# A Helical Minibinder at the Surface of YodB

A tryptophan on a helix near the C-terminus is the landmark of this site on YodB, a bacterial HTH-type transcriptional regulator. Its indole ring adjoins a nonpolar surface of phenylalanine, leucine and methionine side chains, bordered by charged residues.

Target sequence: MPDKIPTPGSPVRGSKTGKPIMALFDLLGRSWALGVIWQLSNGPKTFRDLQSACEGVSPTVLNRRLKELKASAIVAHDGNGYHLTDTGKALFSLLQPFGPWAIDWAKTLEERDTLPDA

Starting binder, 71 residues: SLRSELLAALREARELGPESVMLVAIKALKYKYMLKEAKGDPEEREKARAYFAEQLEEAREYFEEIRRRRQ

All structures and binding effects described here were computed, not measured, and may be mistaken.

The binder's second helix initially lay across target F25, L34, F98 and W105. Its first helix reached the target stretch from W105 to D113, and its third met target loops at K16, W32 and E55. Each mutant was made from the best binder up to that point, called the working design, and compared with it.

## 1. R3D+K30M+Y62A

Calculations indicated that R3D+K30M+Y62A strongly disfavored complex formation. Binder position 3 lost its salt bridge to target D113, and position 62 lost its hold on target S31 and W32. Methionine at 30 preserved lysine's packing against target M22 and F25, but could not replace its salt bridge to target D26 or its hydrogen bond to the target R13 backbone. Any of these losses may have contributed.

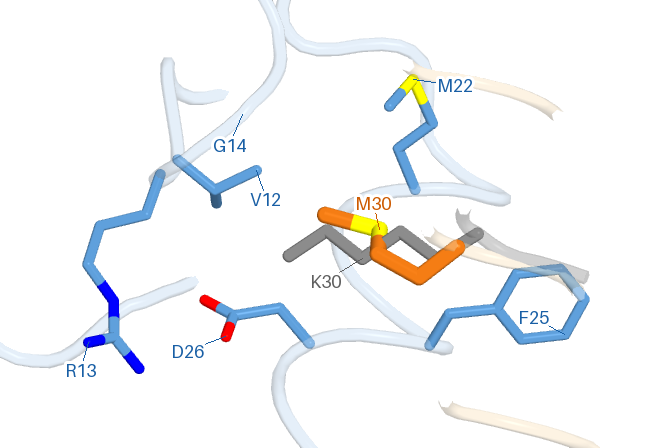
K30M near target R13, M22, F25 and D26, with the old side chain gray, the new one orange and target residues blue. Each close-up shows one of several predicted models, with close polar atoms joined by dashes; the text follows the consensus of the predictions, so the two can differ.

## 2. L29I+Y51I+R70N

L29I+Y51I+R70N appeared to hurt predicted binding severely. Isoleucine at binder position 29 met target F25 and F98 as leucine had, and position 51 remained marginal. The clearest change was at 70, where a short, neutral asparagine gave up the salt bridge to target E55. The β-branched isoleucines may also have suited their helices poorly.

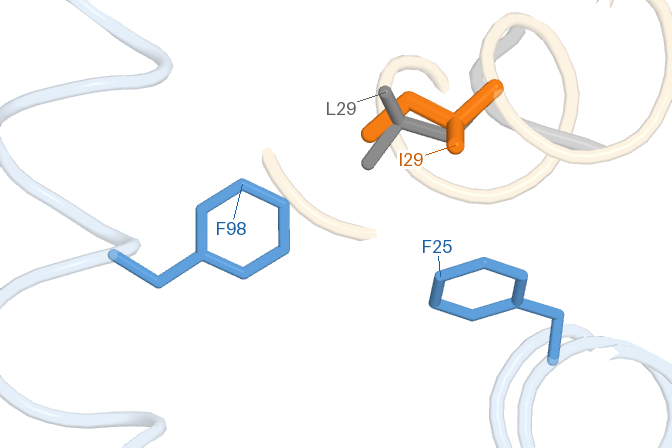
L29I beside target F25 and F98.

## 3. L23I+M34Y+Y62A

For L23I+M34Y+Y62A, the computed verdict was an impaired binder. Binder I23 retained target G29 but lost L34, while binder Y34 left target G14 and only grazed M22. Alanine at 62 again removed the packing and backbone hydrogen bond with target W32, making it a plausible, though not isolated, cause.

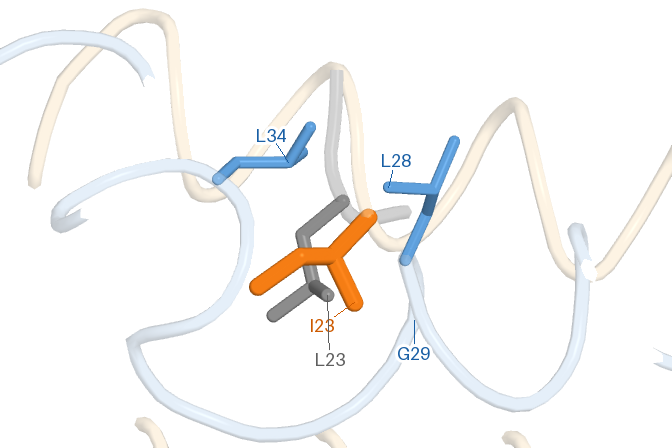
L23I beside target L28, G29 and L34.

## 4. S20Y+Q55E+I66V

In the calculations, S20Y+Q55E+I66V favored complex formation. The new carboxylate at binder position 55 formed a salt bridge with target R13, as did the binder's unchanged E58. Valine at 66 settled against target W32, which isoleucine had only brushed, and binder Y20 came lightly into contact with the same residue. Charge pairing and a closer fit at the tryptophan could both have helped. This mutant became the working design.

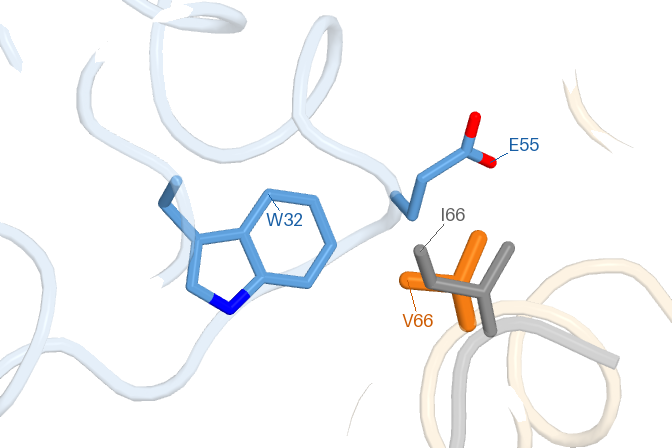
I66V near target W32 and E55.

## 5. L10Y+A25H+A28L

L10Y+A25H+A28L seemed to weaken modelled binding. All three substitutions enlarged binder side chains that already touched target W105. Binder Y10 additionally reached target L109, but H25 exchanged target F98 for W101, and the binder's neighboring I26 also lost target F98. Extra bulk around the indole may have displaced the second helix from the phenylalanine.

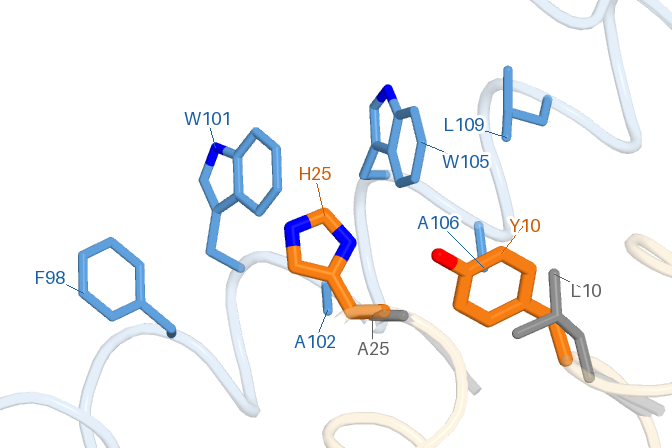
A25H and L10Y among target F98, W101, W105 and L109.

## 6. K30M+K36S+Y62A

The K30M+K36S+Y62A mutant was predicted to be a greatly impaired binder. Position 36 had no stable target partner before or after. Binder M30 lay against target R13, M22, F25 and D26 without lysine's hydrogen bond or salt bridge, and A62 abandoned target S31 and W32. Nonpolar contact at 30 apparently could not offset the combined losses.

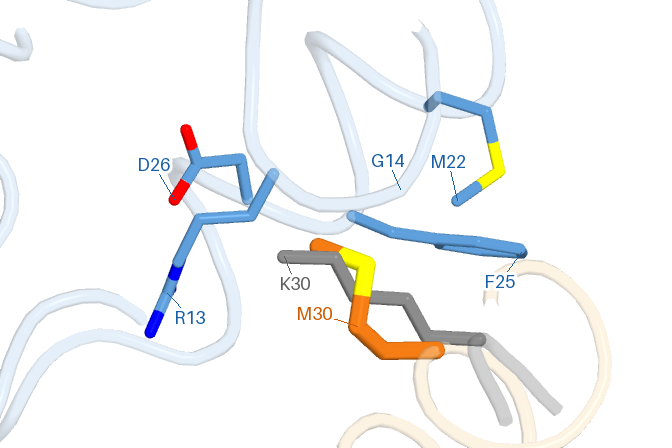
K30M among target R13, G14, M22, F25 and D26.

## 7. L7Q+L35H+R70N

Modelling indicated that L7Q+L35H+R70N disfavored association. Binder position 7 touched the target only lightly in either form, and 35 stayed disengaged. Asparagine at 70 again forfeited the salt bridge to target E55, while binder R69 slipped away from target W32. The damage therefore seemed most likely to lie at the end of the third helix.

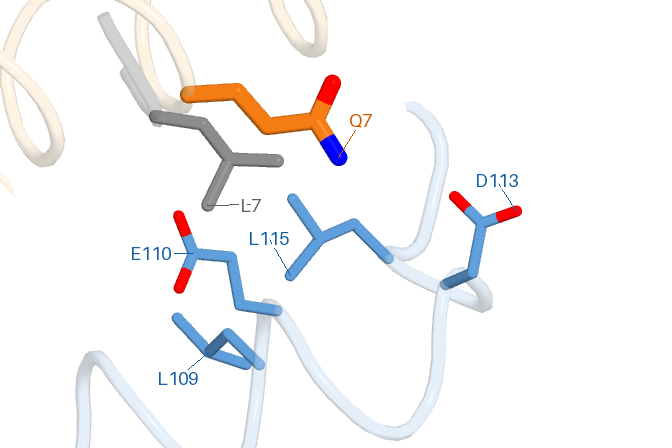
L7Q near target L109, E110, D113 and L115.

## 8. E64A

E64A seemed not to matter for predicted binding. Neither glutamate nor alanine at this third-helix position held a target residue, and both are well suited to helices. Binder L6 and M22 lost contact with target L109 and G99, respectively, at no evident cost. The substitution was not retained.

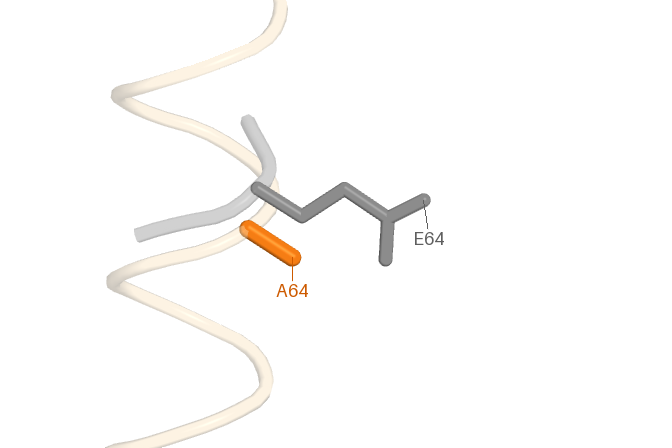
E64A, with no target residue near enough to be drawn.

## 9. P18E+Y33W+Y51D

For P18E+Y33W+Y51D, the prediction was an improved binder. Glutamate at 18, early in the second helix, reached target G99 and I103, where proline had made no lasting contact. Binder W33 presented a larger ring to the same target residues, I21, M22 and F25. Aspartate at 51 replaced tyrosine's packing and backbone hydrogen bond at target R13 with a salt bridge.

Together these changes apparently outweighed a new like-charge approach between binder E55 and target D26. All three entered the working design.

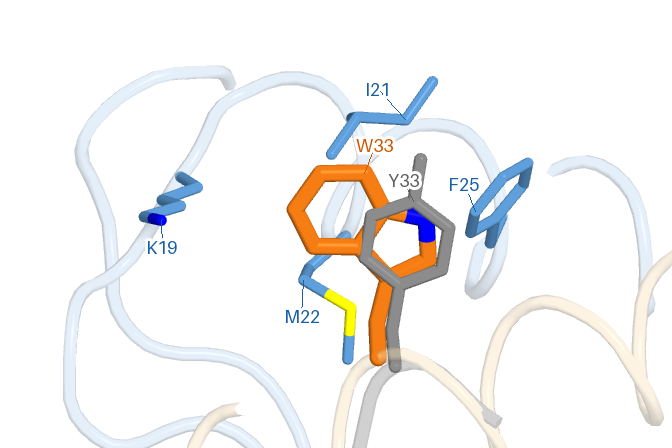
Y33W beside target K19, I21, M22 and F25.

## 10. R14D+E18Y+L35K

R14D+E18Y+L35K was calculated to disfavor the complex strongly. Charge reversal at binder position 14 removed the salt bridge to target E110. Binder Y18 kept target G99 but exchanged I103 for W38, and the adjacent binder E19 lost target L34 and G35. A new hydrogen bond from binder K35 to the target D117 backbone did not rescue the mutant.

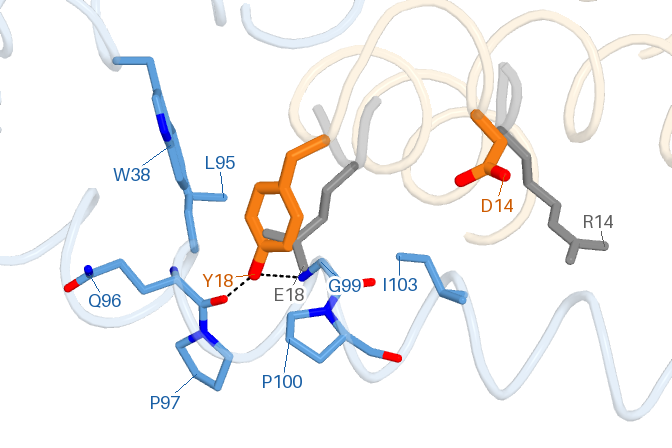
E18Y and R14D with target W38, G99 and I103.

## 11. E18A+E58D+Y62E

E18A+E58D+Y62E appeared very harmful to computed binding. Binder A18 kept target I103 but lost G99, and position 58 had no steady partner in either form. Glutamate at 62 hydrogen-bonded to target S31 but surrendered tyrosine's packing and its bond to the target W32 backbone. A polar group alone was probably a poor replacement for the phenolic ring.

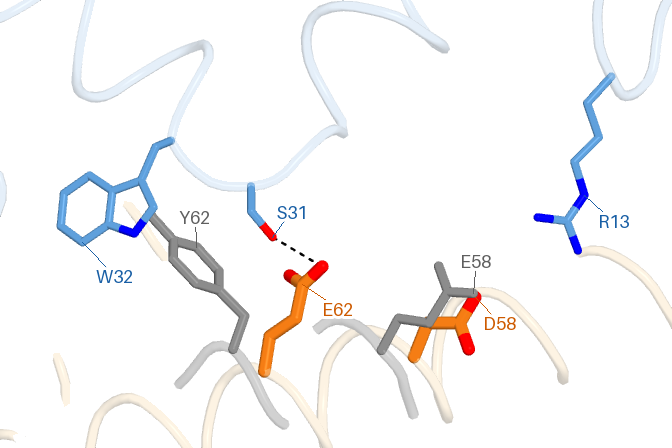
Y62E and E58D near target R13, S31 and W32.

## 12. A25M+F52V+E65N

The modelled verdict on A25M+F52V+E65N was a much poorer binder. Like histidine before it, methionine at 25 reached target W101 and lost F98, again suggesting limited room. Binder N65 gave up only a glancing contact with target W32. Position 52 lay outside the interface, although shrinking its phenylalanine could have loosened the binder's own fold.

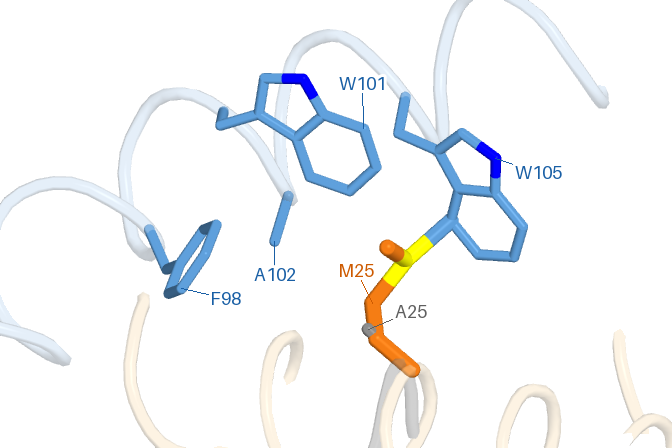
A25M among target F98, W101, A102 and W105.

## 13. R45K

Calculations found R45K neutral toward complex formation. The substitution conserved positive charge at a third-helix position with no stable target contact. The salt bridge between binder D51 and target R13 disappeared, suggesting that this pair was dispensable. The working design kept arginine.

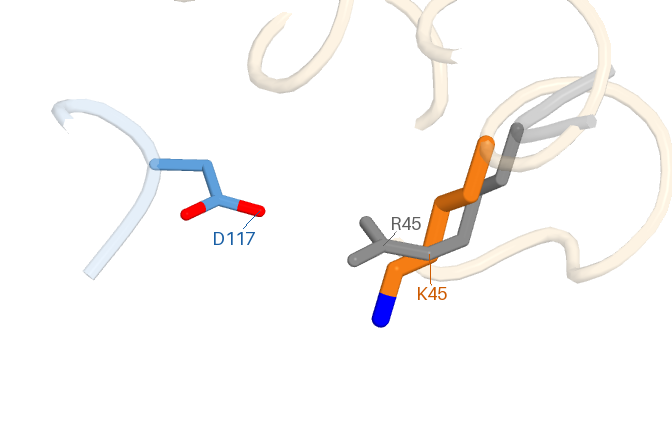
R45K with target D117.

## 14. R3H

R3H seemed to make little difference to expected binding. Histidine, near the start of the first helix, replaced the salt bridge to target D113 with a hydrogen bond, while binder E54 and E55 gained contact with target R13. A neutral polar partner apparently sufficed at this edge. The substitution was not carried forward.

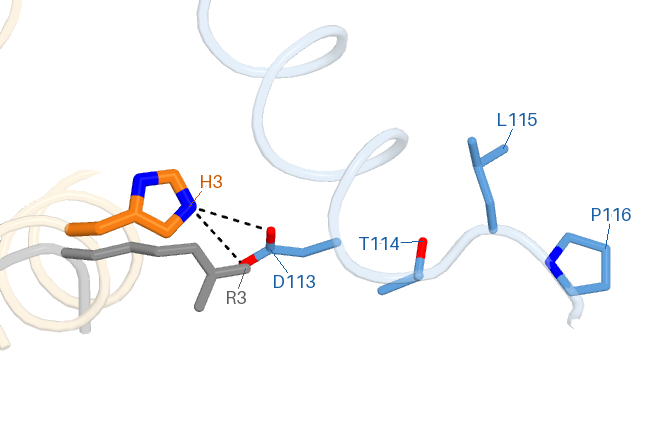
R3H near target D113, T114, L115 and P116.

## 15. L7F+E18F+M22N

L7F+E18F+M22N gave a severely impaired binder in the predictions. Binder F7 lost target E110, and F18 lost target G99. Methionine at 22 had occupied a largely nonpolar patch formed by target W38, L95, F98 and G99. Asparagine kept F98 and hydrogen-bonded to the G99 backbone, but no longer reached W38 or L95. Placing a short amide there was a likely liability, though it was not tested alone.

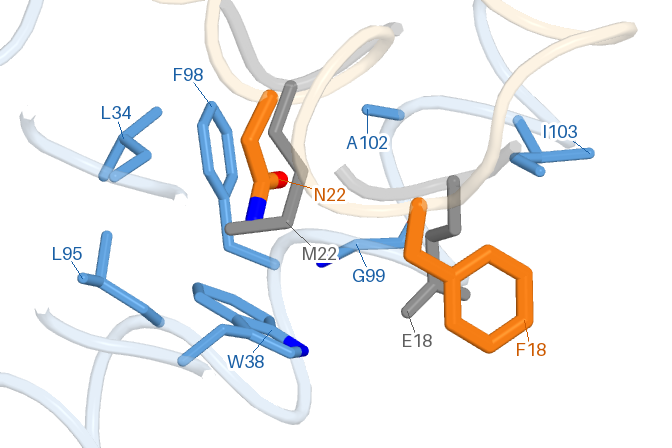
M22N and E18F among target W38, L95, F98, G99 and I103.

## 16. E19I

According to the calculations, E19I favored complex formation. Glutamate at this second-helix position had touched target L34 and hydrogen-bonded to the G35 backbone. Isoleucine gave up that bond and rested against both target L34 and W38, while binder W33 lost target F25. A hydrocarbon side chain probably suited this surface better than a carboxylate, which is costly to withdraw from water. E19I joined the working design.

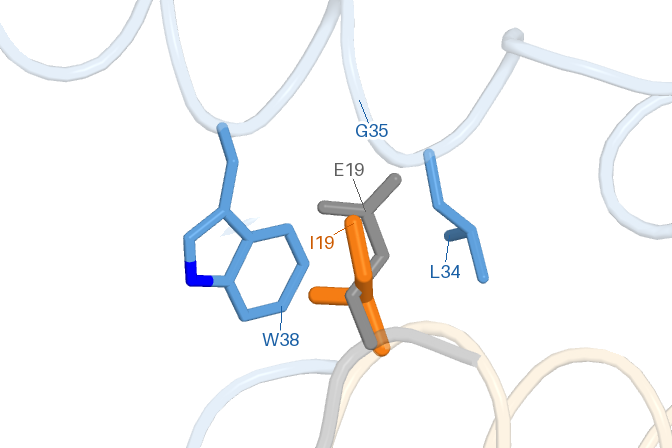
E19I beside target L34, G35 and W38.

## 17. Y20D

Y20D appeared to hurt predicted binding. Tyrosine had only skimmed target E55, and aspartate made no stable contact, so direct interactions explained little. However, binder Y62 lost its backbone hydrogen bond to target W32, V66 left that tryptophan, and R69 lost its packing against target E55. The tyrosine may have braced the third helix, or the added charge may have repelled the target's glutamate.

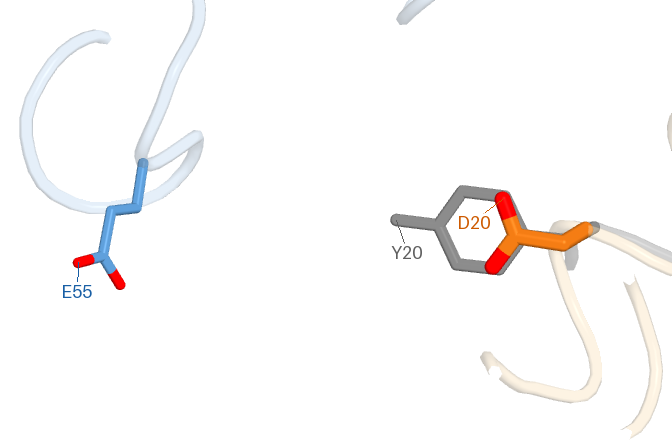
Y20D near target E55.

## 18. M34A

For M34A, the computed verdict was an equivalent binder. Alanine on the second helix still touched target G14 but no longer reached target M22, implying that methionine's extra length contributed little. The working design was left unchanged.

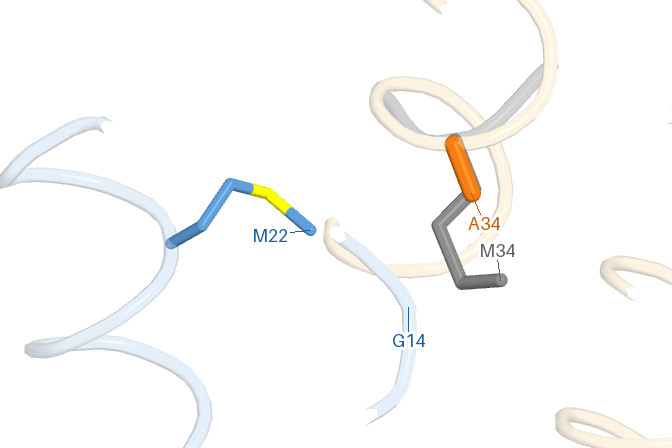
M34A beside target G14 and M22.

## The resulting design and the preferences of the site

The best design combined S20Y+Q55E+I66V, P18E+Y33W+Y51D and E19I. It was predicted to be a far better binder than the starting sequence, with a confidently modelled interface.

Final sequence: SLRSELLAALREARELGEIYVMLVAIKALKYKWMLKEAKGDPEEREKARADFAEELEEAREYFEEVRRRRQ

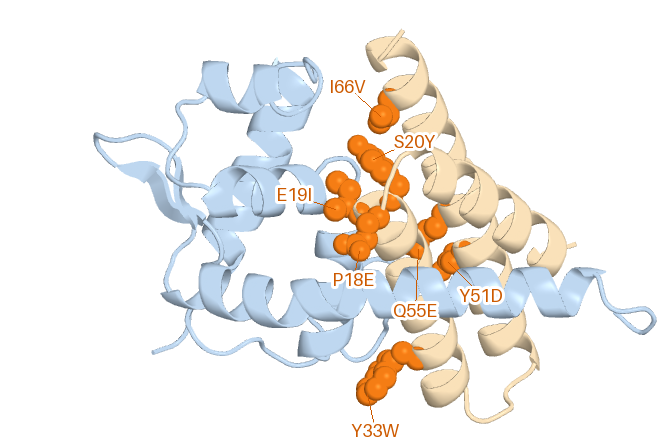
The final complex, with the target pale blue, the binder pale orange and side chains that differ from the start as orange spheres.

The predictions favored a largely nonpolar face on the binder's second helix: isoleucine at 19 against target L34 and W38, methionine at 22 against target W38, L95 and F98, and aliphatic residues at 26 and 29 against target F25 and F98. The favored design also had small alanines at 25 and 28 beside target W105, an aromatic ring at 33, and tyrosine rather than aspartate at 20. Of these preferences, only those at 19 and 20 were isolated by single substitutions.

Around that face, the predictions favored binder Y62 and V66 at target W32, basic residues at 14, 30 and 70 opposite target E110, D26 and E55, respectively, and third-helix acids near target R13, which finally paired with binder E54 and E55. Binder positions 3, 34, 45 and 64 tolerated the substitutions tried. Judging mostly from combined mutants, the changes to avoid were crowding target W105, placing polar groups at binder 19 or 22, removing the ring at 20 or 62, and giving up the positive charges at 14, 30 and 70.